# Nanobody mutations at a methyltransferase DNA-binding domain

The target is a Micrococcales protein containing a methylated-DNA-[protein]-cysteine S-methyltransferase DNA-binding domain.

Target sequence: MDDLRVERILRAVECVPRGRVATYGLIGKVVGEVPRVIGWTMHAWGSEQRWWRIVNAAGTIPGHTARALPHWRDEGLLAASASGVPGADVEPGAARVDLPRVLMEHQALERAWREATADLPSLEQIPGGPRR

Starting nanobody (VHH): QLQLVESGGGLVQAGGSLRLSCTASGRAYRMGWFRQGPGKEREFVARITWSDGFTYYADSVKGRFTISRDNAKNTLYLQMNSLKSEDTAVYYCAAKKQVIRFTVDGIDSWGKGTRVTVSS

Computed backbone of the complex, before any changes:
């Protein structure tokens, strides 16, 4: 995947503020990519990004939920536990975010992303053409 | 291309502190610090996203170093505490206009560096 596509995706990820999350599907809708491309980009490039704010539709990050848990606690993202206290008595691998409460609103993400990418070149797919 | 001017390097005893500064001629999306120790390759130390102040640190300095910025002065800082002899290096200010490739190969603008020597 070329650098401009990756840059546009990662700028959408950075538009998700503390206290909010986005799903791979939501990011994909905003940037014009399928959720699988968003997932691949987070796997390849996401380790130095705010990766814990990007979750699947279940509110988890498969294979990484335990690593995300401290960040989710710090940002108040956790779903309520059986005790009614967010994060209390939660097995690390079973943790999830409270998507109904913390999911970033689509139009807010889209507005932030358009502003955040205003300085980037347009995407243009010309076979054999320049890549910049 | 941004002009980046570092200052604040010097000789300090182990356990001591130094504060590095970097004044920039304009703005970048990300700025940060790299360092190059004797006989070593240049390595990442810390970076900050200019707009919202989000920071990221190399494991070797986490908890000891603090990166910060002053938007009004276009100045980047690195507060270095609990210095060790392993921190001896030339420290370089770096700037990137993009999210991706905040790496030695991908940096858009480098400063000339400021030398930090930590004596034991």
């Amino acid at each position: 995947m070329d650098d401009l596509r990756v840059e546009r995706i990662l700028r959408a990820v950075e538009c998700v503020p503390r206290g909010r999350v986005a799903t791979y599907g939501l990011i994909g809708k905003v940037v014009g990519e399928v959720p699988r491309v968003i997932g691949w980009t987070m796997h390849a490039w996401g380790s130095e990004q705010r990766w814990w704010r990007i979750v699947n539709a279940a509110g988890t990050i498969p294979g990484h939920t335990a690593r995300a848990l401290p960040h989710w606690r710090d940002e108040g993202l956790l779903a309520a536990s059986a005790s009614g206290v967010p994060g209390a008595d939660v097995e690390p691998g079973a943790a999830r975010v409270d998507l109904p409460r913390v999911l970033m609103e689509h139009q807010a993400l889209e507005r932030a992303w358009r502003e955040a990418t205003a300085d980037l070149p347009s995407l243009e797919q010309i076979p054999g053409g320049p890549r910049r | 291309q941004l002009q980046l001017v570092e200052s604040g390097g010097g000789l300090v005893q182990a356990g001591g502190s130094l504060r590095l500064s970097c004044t920039a001629s304009g703005r970048a999306y990300r700025m940060g610090w790299f360092r190059q120790g004797p006989g070593k390759e240049r390595e990442f130390v810390a970076r900050i996203t200019w707009s919202d102040g989000f920071t990221y640190y190399a494991d070797s300095v986490k908890g000891r170093f603090t990166i910060s910025r002053d938007n009004a002065k276009n100045t980047l800082y690195l507060q270095m505490n609990s210095l060790k002899s392993e921190d001896t290096a030339v420290y370089y200010c770096a700037a990137k206009k993009q999210v991706i490739r905040f790496t030695v190969d991908g940096i858009d603008s480098w400063g000339k560096g400021t030398r930090v020597t930590v004596s034991s």

The site spans the target's N-terminal helix, where charged Asp3, Glu7, Arg11 and Glu14 surround nonpolar Val6 and Leu10, and a nearby stretch bearing Trp45, Glu48, Gln49 and Arg50. Numbering is sequential along each chain, without an antibody scheme. All structures and effects on binding here are computed, not measured.

## Contacts with the helix and the Arg50 loop

Trial 1 changes binder Phe54 to Ile and Val99 to Ser. Phe54 rests against target Arg50 and Trp52, while Val99 covers target Glu7, Leu10 and Glu14, its backbone hydrogen-bonding to Glu7. The variant ranks far lower than the start and has no reliable pose. Losing either the ring or the nonpolar valine could be responsible.

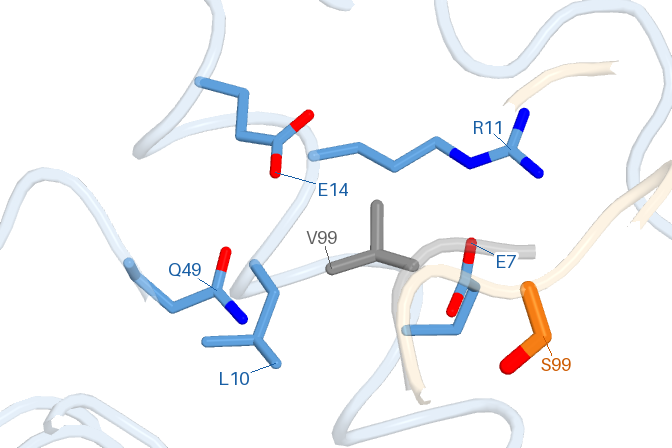
Val99 to Ser laid onto the earlier pose, with the old side chain gray, the new one orange and target residues, including Glu7, Leu10 and Glu14, blue. Throughout, dashed lines are the polar contacts of just the one model drawn; a bond that most other predictions lack is treated as absent in the text.

Trial 2 pairs Phe54 to Ile with Arg30 to His, replacing a binder arginine that forms a salt bridge with target Glu14 and a hydrogen bond with target Gln49. The predicted effect is strongly negative, and the pose is again uncertain. Suspicion falls on the shared Ile54, though neither trial isolates it.

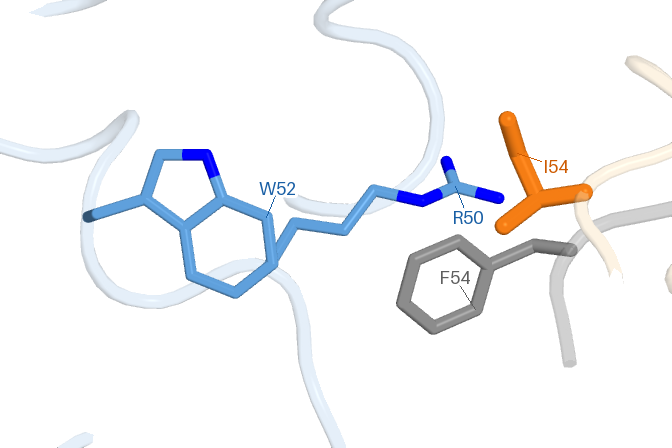
Phe54 to Ile beside target Arg50 and Trp52.

Trial 3 changes binder Arg30 to Ile, removing the same polar group, and Gln98 to Phe, where the glutamine lies against target Glu7. This design is predicted to bind worse than the start, which stays in place. Without a dependable pose, contacts cannot explain the drop.

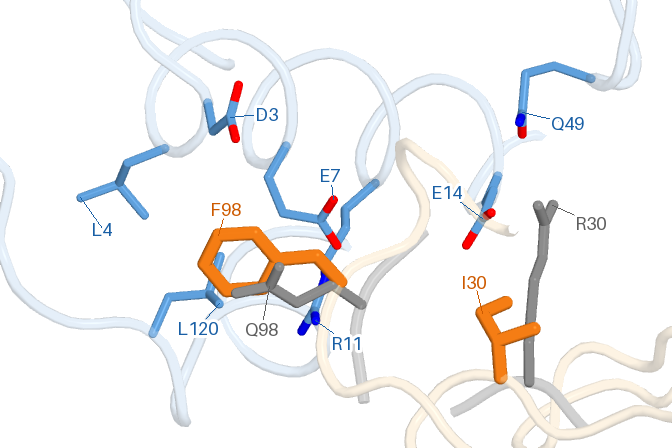
Gln98 to Phe and Arg30 to Ile, with target residues including Glu7, Glu14 and Gln49.

Trial 4 changes only binder Val99 to Ile, over target Glu7, Leu10 and Glu14. It ranks higher and becomes the best design so far. Ile99 keeps the valine's contacts and also reaches target Arg11. Its extra carbon probably fits against Leu10 and the hydrocarbon stems of the charged helix residues.

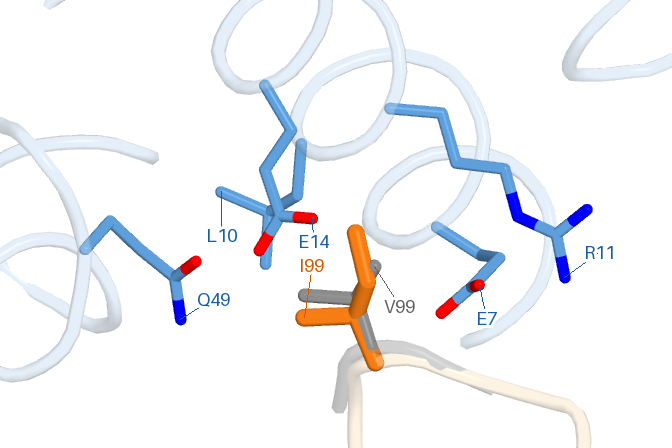
Val99 to Ile among target Glu7, Leu10, Arg11 and Glu14.

## Charged and polar positions around the interface

Trial 5 combines binder Lys97 to Leu with Gln98 to Phe. The lysine's backbone hydrogen-bonds to target Arg11, and the glutamine touches target Glu7. The pair is predicted to be very harmful, and the nanobody cannot be placed reliably. Losing a positive charge near an acidic surface may matter, but the two effects cannot be separated.

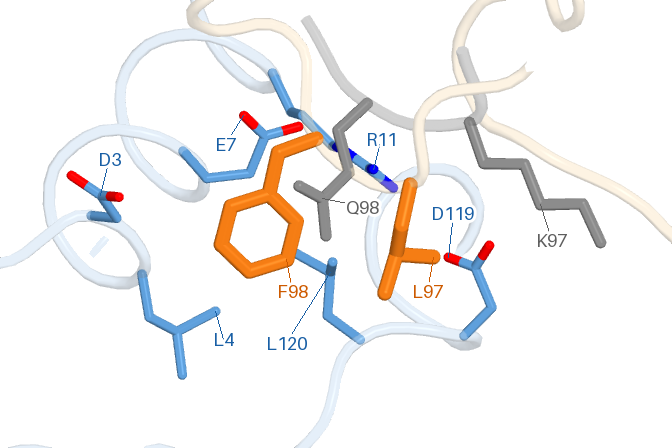
Lys97 to Leu and Gln98 to Phe near target Glu7, Arg11, Asp119 and Leu120.

Trial 6 changes binder Lys96 to Arg, at a position with no persistent target contact. The mutation is predicted to be neutral and is not kept. Arginine preserves the charge and likewise finds no partner. Binder Tyr29 stops packing against target Glu14, apparently at little cost.

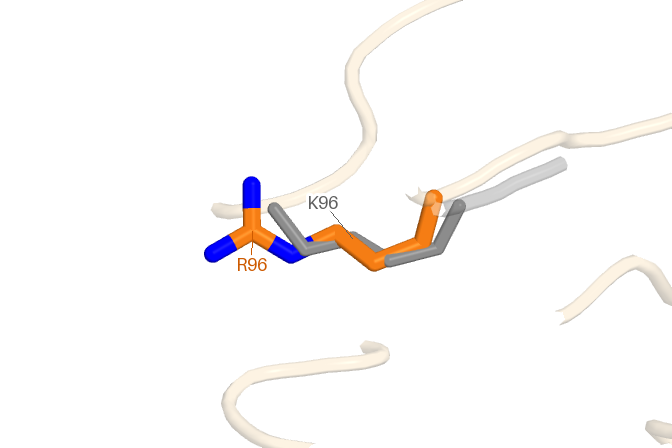
Lys96 to Arg, with no target residue close enough to draw.

In trial 7, Asp52 to Pro replaces the binder's salt-bridge partner for target Arg50. The variant is predicted to bind far worse, with no trustworthy pose. Proline removes the charge and constrains the backbone, and either could upset this loop.

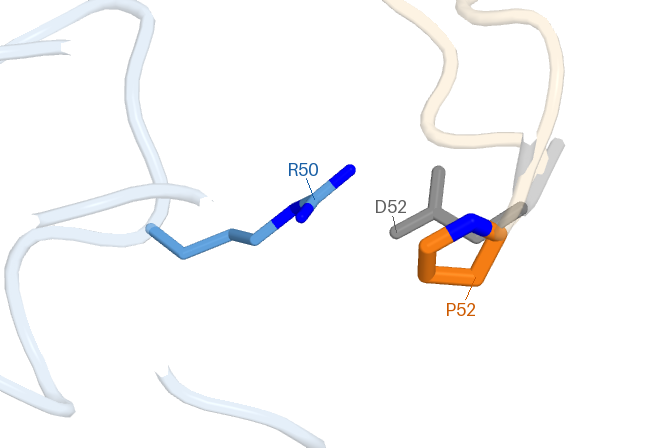
Asp52 to Pro laid onto the earlier pose, beside target Arg50.

Trial 8 changes binder Arg30 to Thr and Gln98 to Phe. Arg30 bonds to target Glu14 and Gln49, and Gln98 meets target Glu7. The result ranks far higher, so both mutations join Ile99 in the best design so far.

Phe98 spreads across target Asp3, Leu4, Glu7 and Leu120, plausibly burying the leucines. Thr30 makes no lasting contact, but binder Thr49 now touches and hydrogen-bonds to target Glu14, and binder Phe54 gains target Glu48. The smaller residue 30 may let that neighboring loop settle closer. Credit belongs to the combination, since Phe98 also appears in the lower-ranking trials 3 and 5.

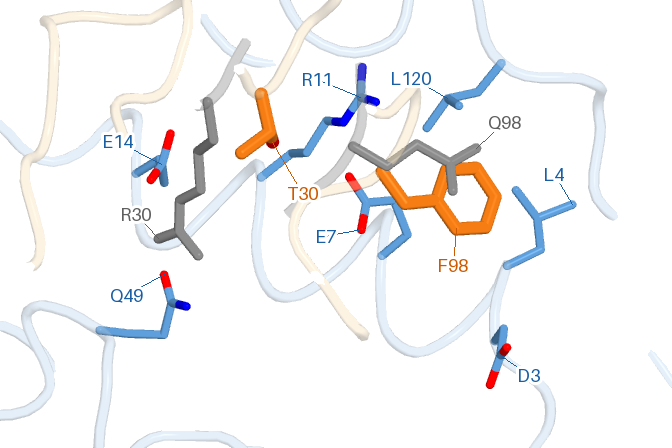
Gln98 to Phe and Arg30 to Thr, with target residues including Leu4, Glu7, Glu14 and Leu120.

## Salt bridges to target Glu48 and Arg50

Trial 9 changes binder Arg47 to Ser and Asp52 to Thr, replacing the partners of target Glu48 and Arg50, respectively. Together they are predicted to be highly deleterious. Ser47 has no stable contact, Thr52 leans on target Glu14, and binder Arg101 no longer packs against target Asp3. Small neutral side chains probably cannot stand in for the charge pairs, though each one's share is unknown.

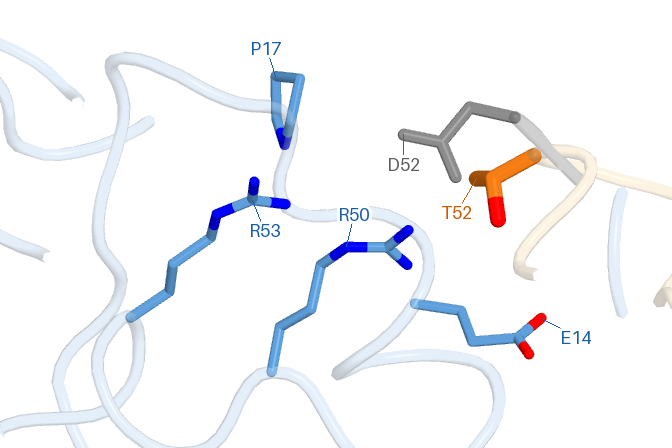
Asp52 to Thr near target Glu14, Pro17, Arg50 and Arg53.

Trial 10 changes binder Arg47 to Tyr alone, at the bridge to target Glu48. It ranks far lower and yields no convincing pose. This suggests a need for the positive charge, although the rigid ring may also fit poorly.

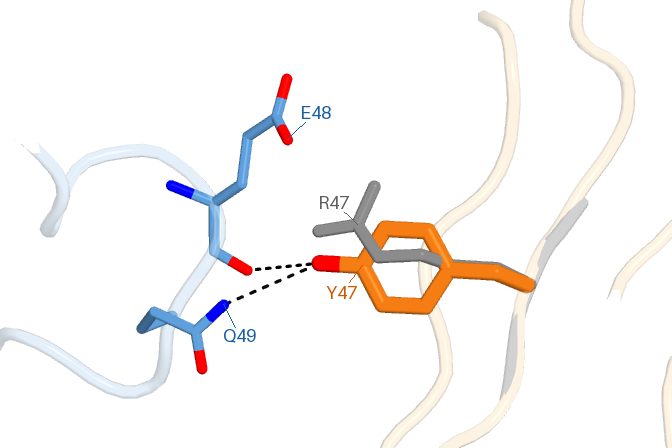
Arg47 to Tyr beside target Glu48 and Gln49.

## Aromatic and aliphatic contacts

Trial 11 changes binder Phe98 to His and Ile99 to Tyr. Phe98 covers target Asp3, Leu4, Glu7 and Leu120, and Ile99 lies along the helix around target Leu10. Predicted binding is far worse, and the pose is unresolved. Tyrosine may be too bulky here, or histidine too polar for the leucines.

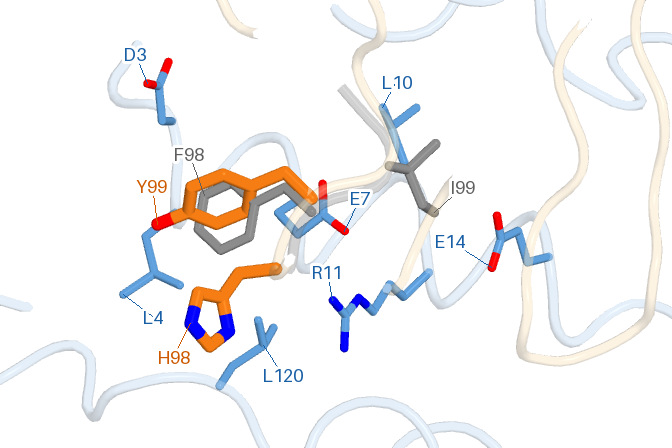
Phe98 to His and Ile99 to Tyr, with target residues including Leu4, Glu7, Leu10 and Leu120.

Trial 12 changes binder Phe98 to Tyr on the patch around target Leu4 and Leu120. The mutation is predicted to be harmless, but is not carried forward. Tyr98 keeps target Asp3, Glu7 and Leu120 while losing Leu4, so the shared ring seems to supply most of what is needed.

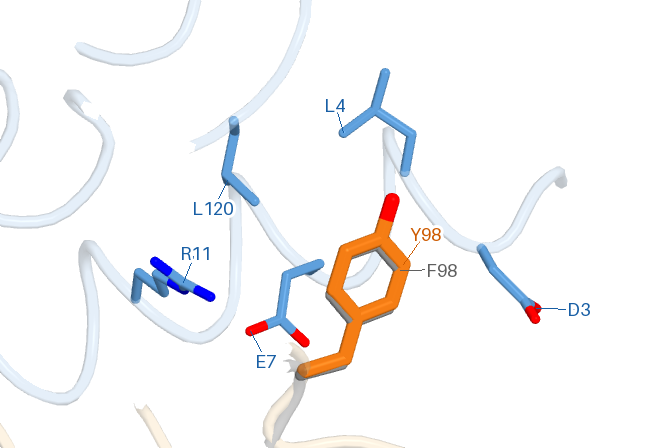
Phe98 to Tyr beside target Asp3, Leu4, Glu7 and Leu120.

Trial 13 repeats Phe98 to Tyr and adds Phe54 to Ser, where the binder's ring now lies across target Glu48, Gln49 and Arg50. The predicted effect is strongly negative. Tyr98 makes the same contacts as in trial 12, while Ser54 offers only a hydrogen bond to Arg50. Because Tyr98 alone is neutral, lost packing at position 54 is the likely cause.

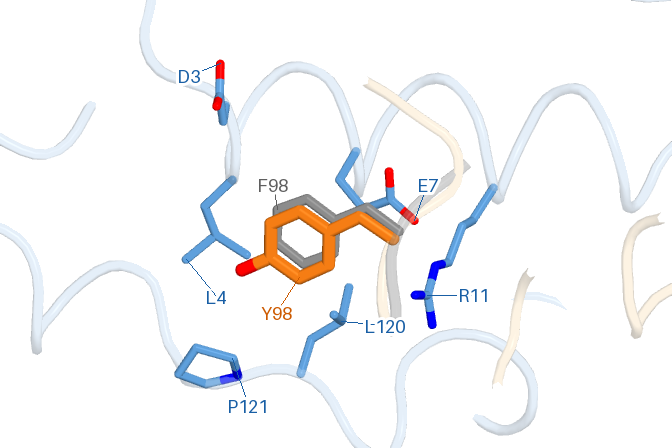
Phe98 to Tyr near target Asp3, Glu7, Leu120 and Pro121.

Trial 14 changes binder Phe54 to Asp against that same target loop. The design ranks far lower, with no well-defined pose. An acid might in principle pair with target Arg50, but it gives up the broad ring and may repel target Glu48.

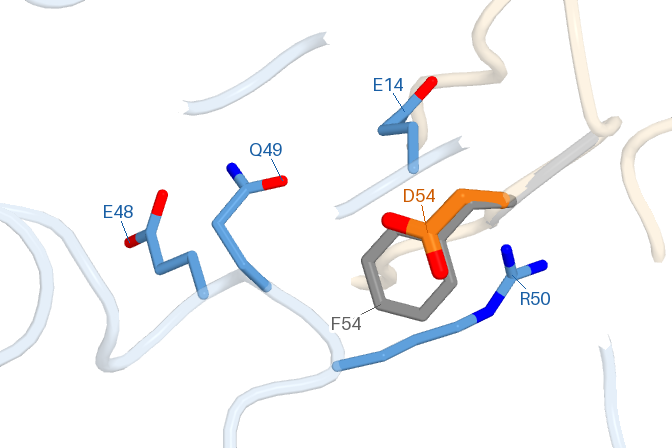
Phe54 to Asp laid onto the earlier pose, with target Glu14, Glu48, Gln49 and Arg50.

Trial 15 returns binder Ile99 to Val, shortening the side chain that meets target Glu7, Leu10, Arg11 and Glu14. The reversal is predicted to be very harmful. Val99 retains Glu7 and Leu10 but loses Arg11 and Glu14, and a new contact between binder Ile100 and target Leu10 does not compensate. As in trial 4, isoleucine's reach appears to matter.

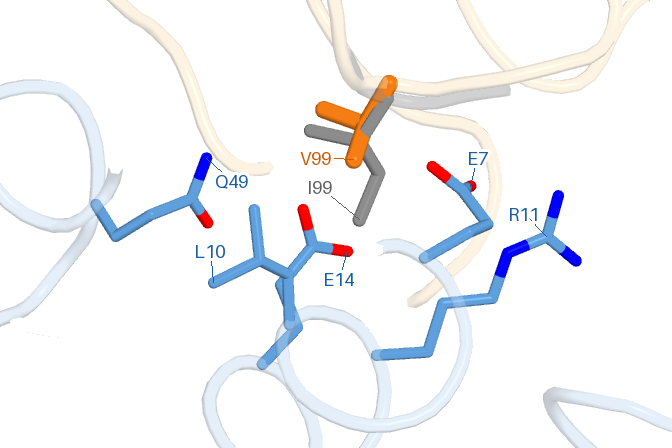
Ile99 to Val among target Glu7, Leu10, Arg11 and Glu14.

Trial 16 changes binder Tyr29 to Asn. The tyrosine rests on target Arg11 and hydrogen-bonds to target Glu14. This variant is predicted to bind far worse. Asn29 only grazes target Arg11 and Asp119, and is probably too short for either of tyrosine's roles. Elsewhere, binder Phe54 trades target Glu48 for Trp52, and binder Arg47 gains packing against Glu48.

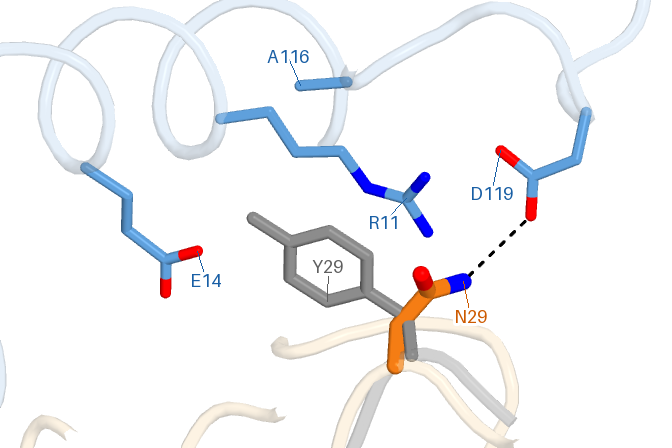
Tyr29 to Asn near target Arg11, Glu14, Ala116 and Asp119.

## The whole interface

The best design overall comes from trial 8 and carries Arg30 to Thr, Gln98 to Phe and Val99 to Ile. It ranks far higher than the start, and its interface is predicted with confidence.

Final sequence: QLQLVESGGGLVQAGGSLRLSCTASGRAYTMGWFRQGPGKEREFVARITWSDGFTYYADSVKGRFTISRDNAKNTLYLQMNSLKSEDTAVYYCAAKKFIIRFTVDGIDSWGKGTRVTVSS

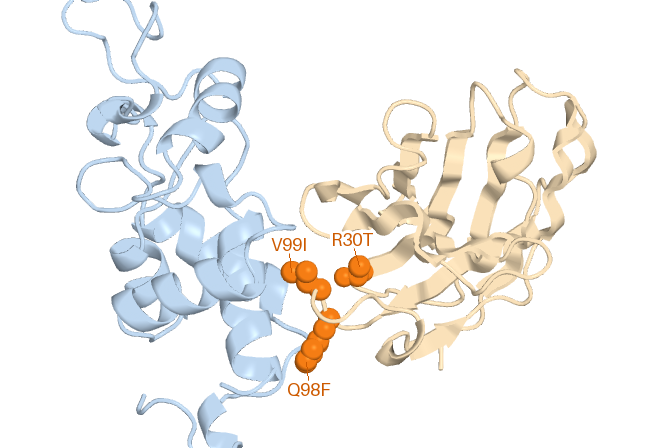
The final complex, with the target pale blue, the binder pale orange and side chains that differ from the start as orange spheres.

Along the target's helix, the predictions favor binder Tyr29 for its ring and hydroxyl, isoleucine over valine at 99, and Phe or Tyr at 98 in combination with Thr30. Binder Lys97, Ile100 and Arg101 add contacts here, although none is tested alone. At the target's loop, they favor aromatic Phe54 on the binder, with Arg47 and Asp52 supplying charges opposite to target Glu48 and Arg50.

The predictions argue against shortening binder residues 29 or 99, replacing the ring at 54 with a small polar group, or removing the charges at 47 and 52. Charged as this target is, the designs predicted to bind best combine selected salt bridges with broad packing over its leucines and the stems of its polar side chains.